The target is a bacterial KTSC domain-containing protein.

Target sequence: MRRRPLESSSLRAAGYDGARRVLDVEFHTGRIYRYFAVPREVYTGLLAAASKGRYYNAHIRDNYDYDRLA

Starting antibody Fv, numbered sequentially along its heavy (H:) and light (L:) chains: VH: EVQLVESGGGVVQPGRSLRLSCAASGFTFSSYMMHWVRQAPGKGLEWVAVIGRKSSFKYYADSVKGRFTISRDNSKSTLYLQMNNLRAEDTAVYYCARFLPRGRPRSEDDDNLRDYWGQGTLVTVSS VL: QSVLTQPPSVSAAPGQKVTISCSGSSSIMANVYVSWYQQLPGTAPKLLIYDDNKRASGIPDRFSGSKSGTSATLGITGLQTGDEADYYCGTPDVNKPGYVFGGGTKLTVL

Predicted complex (target, then binder):
């Protein structure tokens, strides 16, 4: 999965695998989280959001099963 | 005390099916992702599959995708592996496992920084 | 698709130190935590080290982990005959959902 840079004070990059519905989110701290069963619309909403950090906190952080990759 | 106990292994011919069970106790089963890992005799560990807490997602190793189905019944605290179209290379001890939870823990079980594995159940596919 | 390479075997005398390496690509080692597992003869594996260098609950401090560049290392000091086991490194798969184990290293205590 290739991660795309984000303009955000907290998020460095995000990547999405549409076939597997997996979202990887990289933070500027170096932490990387993998979220499972994420609809594509949630990913495209993150890319379009004015505040990506607020979008992540509202729509992603607590709404999907996840694992910490790093 | 956390326990995981696998059952359902045995000797079968190629092309046949088996269903493995893993009975869980001593923890809130529905709060954890669960894994199957296998080990062919004299060989290393091979990850097989994972299932989300409420069956929200399932992922498989390429070697079993399309033939194996992971499932769970949270009301019975039981994990399953349905194995169809078995091949000789599927011969292994099959373990169910609860890997170390990752991320921001919110449960009482998060203070226990370890994984849990069952004893394993042997599947032999002989032609 | 990730590959983790371990030496097939290592050996040392009681009381000595050994290290076991786990080599992967730089993309693996930069992007995923490394865990280490012990499998005593006839038993299931158990976690020794998580997050590259942290000991799991109940693991004595003579077991240690580190990661640098393209490699991770399990260190065992004060070797005991009871440490004779197979040791595996493991990581999440970088490219797709799943988990990857190294090939395993047999430790013999002579």
């Amino acid at each position: 999965m290739r991660r795309r840079p984000l303009e955000s004070s907290s998020l460095r990059a995000a990547g999405y695998d549409g076939a597997r519905r997996v979202l990887d989110v990289e933070f500027h701290t170096g932490r990387i989280y993998r979220y499972f069963a994420v609809p594509r619309e949630v990913y495209t909403g993150l890319l379009a959001a004015a505040s990506k950090g607020r979008y992540y906190n509202a729509h992603i952080r607590d709404n999907y099963d996840y694992d910490r990759l790093a | 005390e956390v326990q995981l106990v696998e059952s359902g292994g045995g000797v079968v011919q190629p092309g046949r099916s088996l269903r493995l069970s893993c009975a869980a106790s001593g923890f809130t089963f529905s709060s954890y992702m669960m894994h199957w890992v296998r080990q062919a005799p004299g060989k290393g560990l091979e990850w097989v599959a994972v299932i989300g807490r409420k069956s929200s997602f399932k992922y498989y190793a390429d070697s079993v995708k399309g033939r194996f189905t992971i499932s769970r019944d949270n009301s019975k605290s039981t994990l399953y592996l349905q194995m169809n179209n078995l091949r000789a290379e599927d011969t292994a001890v099959y373990y169910c496992a609860r890997f170390l939870p990752r991320g921001r823990p919110r449960s009482e079980d998060d203070d226990n920084l370890r994984d849990y594995w069952g004893q394993g159940t042997l599947v032999t596919v002989s032609s | 698709q990730s590959v983790l390479t371990q030496p097939p075997s290592v050996s040392a005398a009681p009381g000595q130190k050994v290290t076991i390496s786990c080599s992967g690509s730089s993309s693996i080692m930069a992007n995923v935590y490394v865990s280490w597992y012990q499998q005593l003869p006839g038993t299931a594996p158990k976690l020794l080290i998580y997050d590259d260098n942290k000991r799991a609950s109940g693991i004595p401090d003579r077991f240690s982990g580190s990661k640098s560049g393209t490699s991770a290392t399990l260190g065992i000091t004060g070797l005991q005959t009871g440490d004779e086991a197979d040791y595996y490194c493991g990581t999440p798969d970088v490219n797709k959902p799943g988990y990857v184990f190294g090939g395993g290293t047999k430790l013999t205590v002579l």

All structures and binding outcomes here are computational predictions, and none has been measured.

## Variant 1: H:R106->P and L:V94->S

H:R106, in CDR-H3, had no stable contact with the target. L:V94, in CDR-L3, hydrogen-bonded through its backbone to target R34. Taken as a pair, the replacements appeared to favor predicted binding strongly, and this variant became the template, the best design so far and the basis for further changes.

H:P106 made no stable contact either, and L:S94 kept the backbone bond, which needs no particular side chain. H:S56, H:F57 and H:Y59 each lost a contact, so the contacts do not explain the gain. Proline may have stiffened the long loop, but neither replacement can be credited alone.

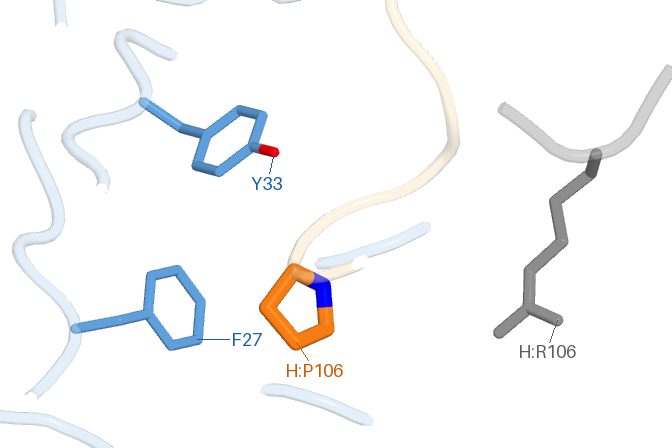
H:R106->P near target F27 and Y33, with the old binder overlaid on the new pose, the old side chain gray, the new one orange and target residues blue. Here and below, any dashes link polar atoms that lie close in one sampled model; only those that persist from model to model count as bonds in the text.

## Variant 2: H:G52->H

H:G52, in CDR-H2, only grazed target D65. Predicted binding with histidine here was much weaker than the template's.

The variant could not be placed confidently on the target, so its contacts are uncertain. Glycine has no side chain, and there may be no room for a ring in this spot.

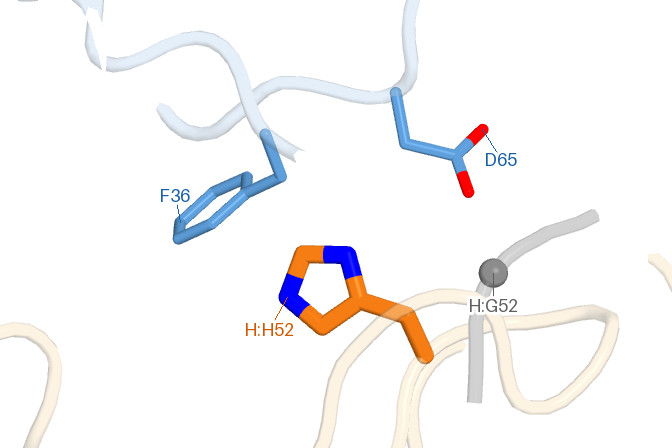
H:G52->H with target F36 and D65.

## Variant 3: H:P106->A

The template's H:P106 had no lasting hold on the target. Benchmarked against that design, the alanine variant ranked far lower for predicted binding.

Alanine formed no lasting contact either, but nearby H:E108 lost its salt bridge to target R31. The effect was probably indirect, through the way this stretch of CDR-H3 settled.

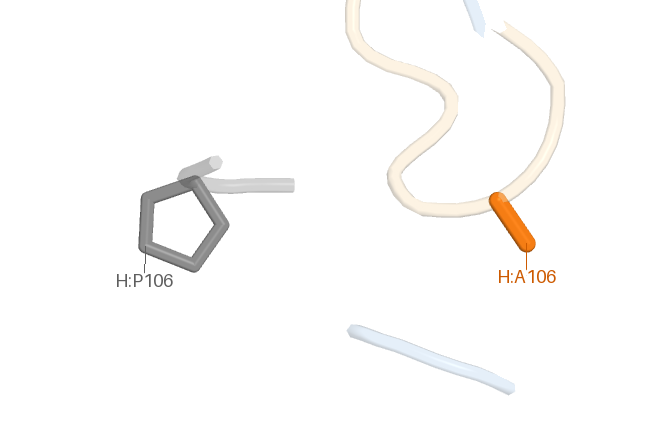
H:P106->A, with the old binder overlaid on the new pose and no target residue close enough to draw.

## Variant 4: H:G103->I

H:G103, in CDR-H3, lightly brushed target Y33 and Y66. Replacing it with isoleucine brought a loss of predicted affinity.

Isoleucine rested against target Y66, and H:R104 gained a backbone hydrogen bond to that residue, but the salt bridge from H:E108 to target R31 disappeared. The loop may need glycine's small size or flexibility more than an added hydrophobic contact.

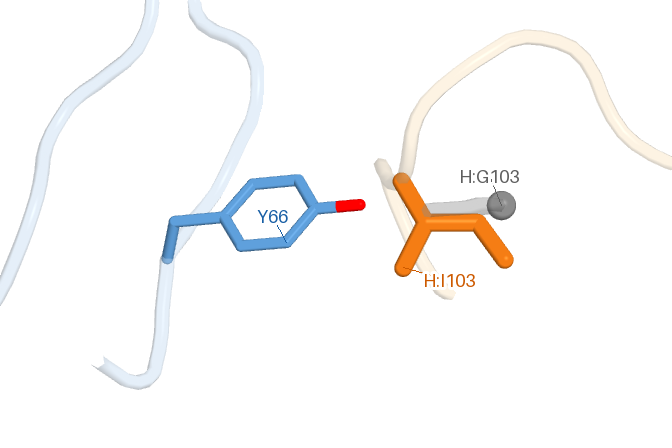
H:G103->I beside target Y66, with the old binder overlaid on the new pose.

## Variant 5: L:Y33->F

L:Y33, in CDR-L1, lay against R68 and L69 on the target's final strand and formed a backbone-to-backbone hydrogen bond with L69. The phenylalanine variant was predicted to bind the target better and became the template.

L:F33 kept all of this and also reached target A70. Elsewhere, L:D51 lost its salt bridge to target R68, and H:R104 no longer sat near the like charge of target R61. Dropping the hydroxyl probably suited the nonpolar side chains of L69 and A70.

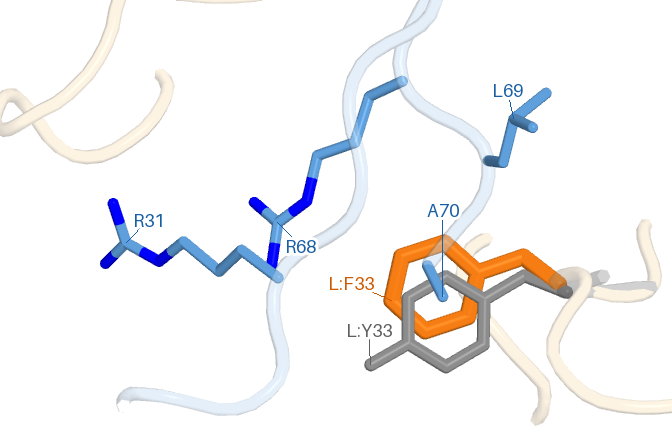
L:Y33->F with target R31, R68, L69 and A70.

## Variant 6: H:R102->H

H:R102, in CDR-H3, hydrogen-bonded through its backbone to target Y66 and leaned on target R68, despite their shared positive charge. With histidine, the binder was predicted to bind much more weakly than the template.

Histidine kept both contacts without the charge repulsion, while H:Y59 lost a hydrogen bond to target R20. These changes hardly explain so large a drop, but they show that removing an apparent charge conflict need not help.

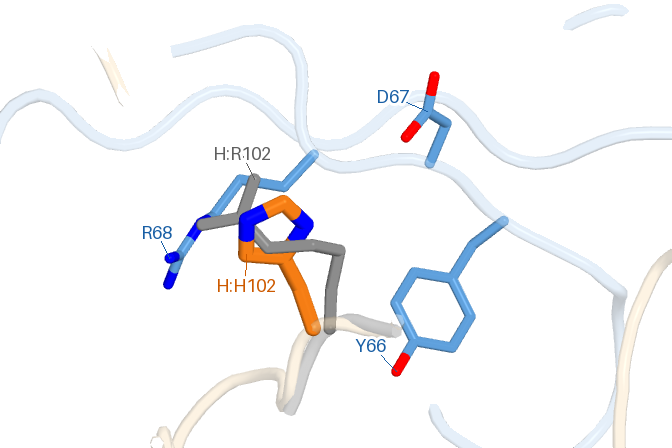
H:R102->H with target Y66, D67 and R68.

## Variant 7: H:L100->P

H:L100, near the start of CDR-H3, made no consistent contact with the target. Taken on its own, H:L100->P appeared to favor predicted binding, and it was carried forward into the template.

The proline also stayed off the target. However, H:F57 gained contacts with target A37 and D65, and H:Y59 now hydrogen-bonded to the backbone of target R20, while H:R104 lost some contact with target R61 and D62. Proline restricts the backbone, so it may have shaped the loop in a way that seated CDR-H2 better.

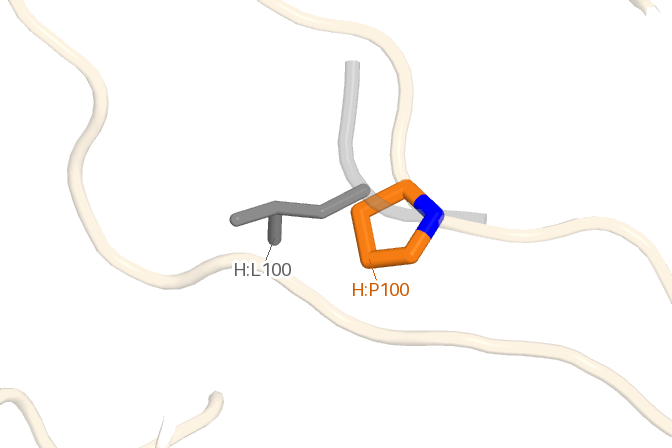
H:L100->P, with no target residue close enough to draw.

## Variant 8: H:F57->T

H:F57, in CDR-H2, covered target F36, A37 and D65. The threonine variant's predicted binding was far weaker than that of the template.

Threonine still touched target F36 and hydrogen-bonded to D65, but no longer reached A37. H:P106 and H:E108 also lost backbone bonds to target R31. One polar bond apparently could not replace a broad aromatic face on this largely hydrophobic patch.

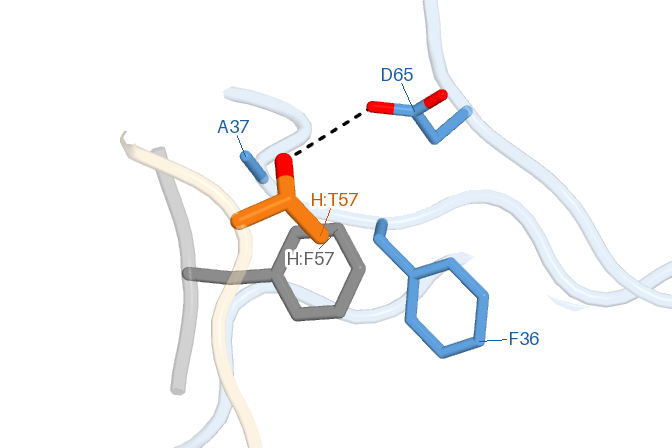
H:F57->T with target F36, A37 and D65.

## Variant 9: H:R104->M

H:R104, in CDR-H3, formed a salt bridge with target D62 while lying against the like-charged R61 in the same target loop. The methionine variant ranked below the template for predicted binding.

Methionine nestled against target R61, D62 and Y66, and its neighbors gained contacts with target Y33 and F27. But the salt bridge was gone, and H:F57 and H:Y59 lost part of their grip. Pairing with D62 was likely worth more than the extra packing.

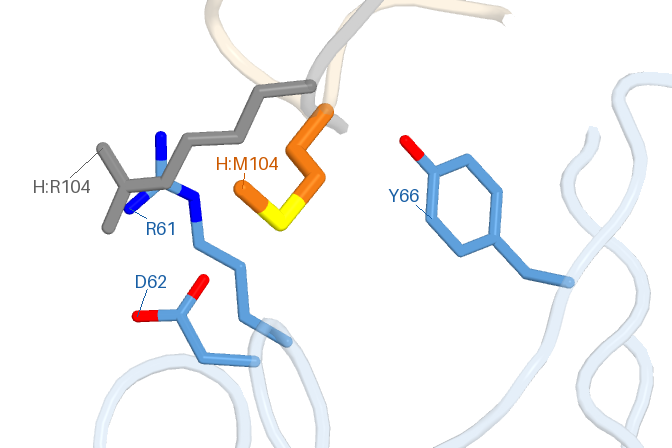
H:R104->M with target R61, D62 and Y66.

## Variant 10: H:G103->Y and H:R104->H

In this template, H:G103 made a backbone hydrogen bond to target Y66, and H:R104 met target R61 and D62. Replacing both produced a large loss of predicted affinity.

Tyrosine lay against target Y66 without glycine's bond. Histidine touched target Y33, R61 and Y66 and hydrogen-bonded to Y35, Y56 and Y66, but made no salt bridge to D62. H:P105 lost target Y33, and H:F57 lost target A37. Crowding and the missing charge pair would both fit the earlier single replacements, though their shares cannot be separated.

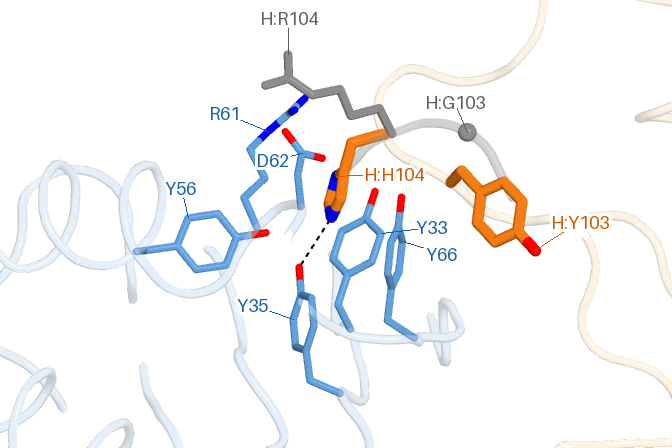
H:G103->Y and H:R104->H with target Y33, Y35, Y56, R61, D62 and Y66.

## Variant 11: H:D109->P

H:D109, further along CDR-H3, formed a salt bridge with target R31. The proline variant was predicted to bind the target worse than the template did.

Proline only skimmed R31. H:D110 gained a salt bridge to target R68, but this apparently did not make up for losing the negative charge opposite R31.

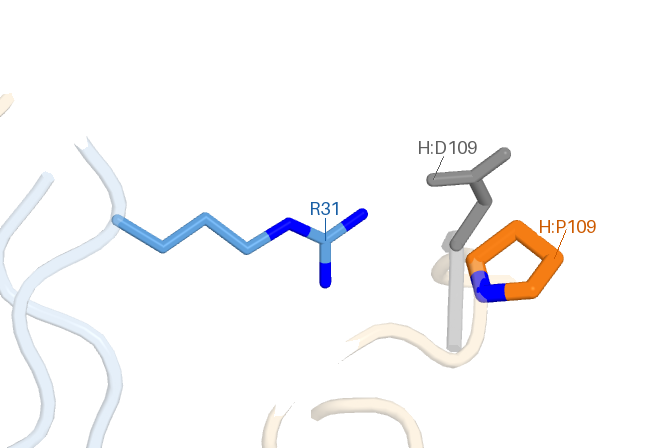
H:D109->P with target R31.

## Variant 12: H:P105->N

H:P105, in CDR-H3, sat against target Y33, Y35 and Y66 and made a backbone hydrogen bond to target R61. When asparagine was evaluated here, the modelled binding was much weaker than the template's.

Asparagine touched only target D62, and H:P106 lost its contact with target F27. Proline's nonpolar ring stacks well against aromatic rings, which probably suited this tyrosine cluster better than a polar amide did.

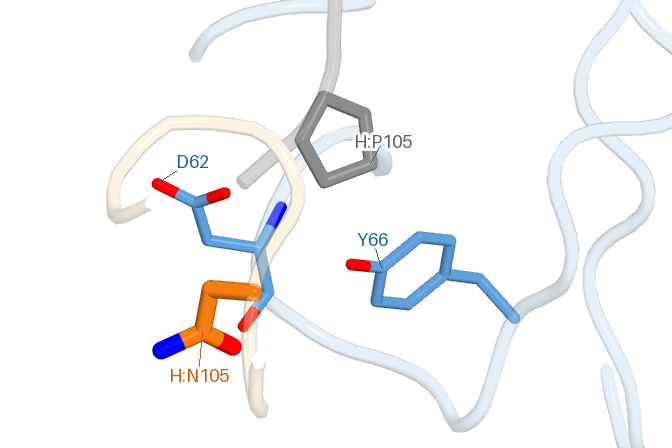
H:P105->N with target D62 and Y66, the old binder overlaid on the new pose.

## Variant 13: H:P106->T

By now H:P106 touched target F27, Y56 and R61, with a backbone hydrogen bond to target R31. Taken on its own, H:P106->T appeared neutral for predicted binding, and the template stayed unchanged.

Threonine made only glancing contact with R31, but the loop rearranged. H:G103 and H:R104 gained backbone bonds to target Y33, and H:P105 gained target F27 while losing Y35. These shifts may have compensated. Proline was therefore not essential here, although alanine had fared badly in an earlier template.

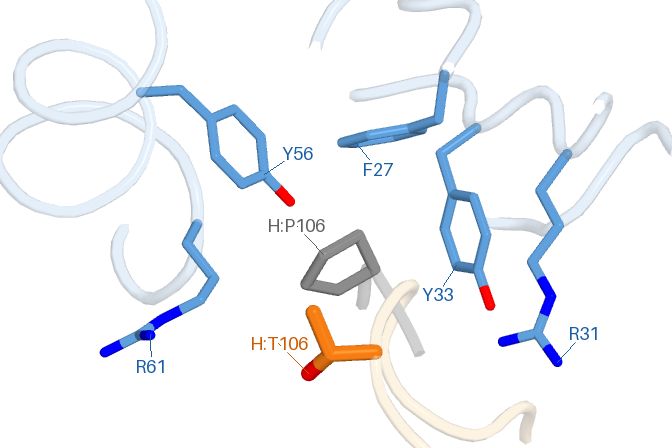
H:P106->T with target F27, R31, Y33, Y56 and R61.

## Variant 14: H:Y59->V and H:P106->I

H:Y59, in CDR-H2, lay across target R20, V22 and F36 and hydrogen-bonded to the backbone of R20. H:P106 touched target F27, R31, Y56 and R61. The double variant's predicted binding was much weaker than the template's.

Valine made no stable contact, isoleucine kept only target F27, and CDR-H3 shifted much as it had with threonine. Since that shift had been tolerated, losing tyrosine's reach is a plausible cause, but neither replacement was tested alone.

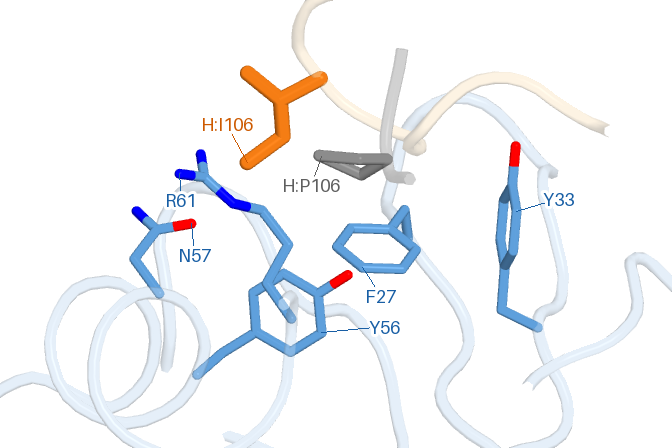
H:P106->I with target F27, Y33, Y56, N57 and R61.

## Variant 15: H:P105->K

The template's H:P105 rested on target Y33, Y35 and Y66, its backbone bonded to target R61. Benchmarked against it, the lysine variant ranked far lower for predicted binding.

Like asparagine, lysine touched only target D62. H:R102 rearranged and gained a salt bridge to target D67, which was not enough to compensate. Both polar replacements left the tyrosine cluster, suggesting that it prefers a compact, nonpolar partner.

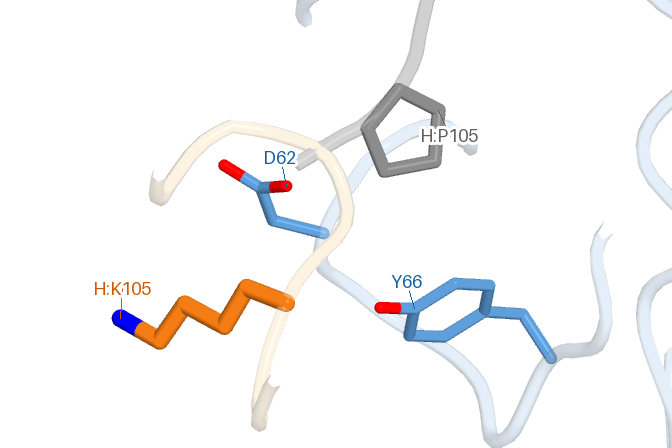
H:P105->K with target D62 and Y66, the old binder overlaid on the new pose.

## What the target wants

The best design was variant 7, which combined H:L100->P, H:R106->P, L:Y33->F and L:V94->S. It had a confidently modelled interface and far better predicted binding than the starting antibody.

Final sequence: VH: EVQLVESGGGVVQPGRSLRLSCAASGFTFSSYMMHWVRQAPGKGLEWVAVIGRKSSFKYYADSVKGRFTISRDNSKSTLYLQMNNLRAEDTAVYYCARFPPRGRPPSEDDDNLRDYWGQGTLVTVSS VL: QSVLTQPPSVSAAPGQKVTISCSGSSSIMANVFVSWYQQLPGTAPKLLIYDDNKRASGIPDRFSGSKSGTSATLGITGLQTGDEADYYCGTPDSNKPGYVFGGGTKLTVL

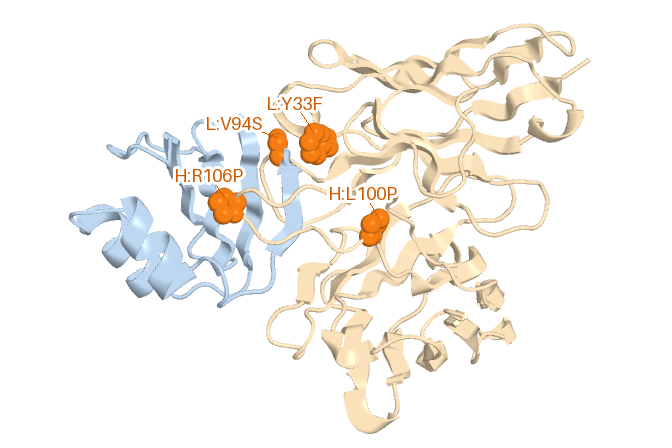
The final complex, with the target pale blue, the binder pale orange and side chains that differ from the start as orange spheres.

The predictions favor rings on three target patches: H:F57 and probably H:Y59 around F36, H:P105 against Y33, Y35 and Y66, and L:F33 along R68 to A70. They also favor a positive H:R104 opposite target D62 and a negative H:D109 opposite target R31. Backbone bonds from CDR-L3 to target R34 and the salt bridge from H:R53 to target D65 were present in both the starting and final designs.

Loop shape seems to matter too. The predictions favor proline at H:100, proline or threonine at H:106, glycine at H:52 and H:103, and arginine over histidine at H:102. They argue against adding bulk at those glycines, shrinking the CDR-H2 aromatics, placing polar side chains at H:105, or trading the D62 and R31 salt bridges for other contacts.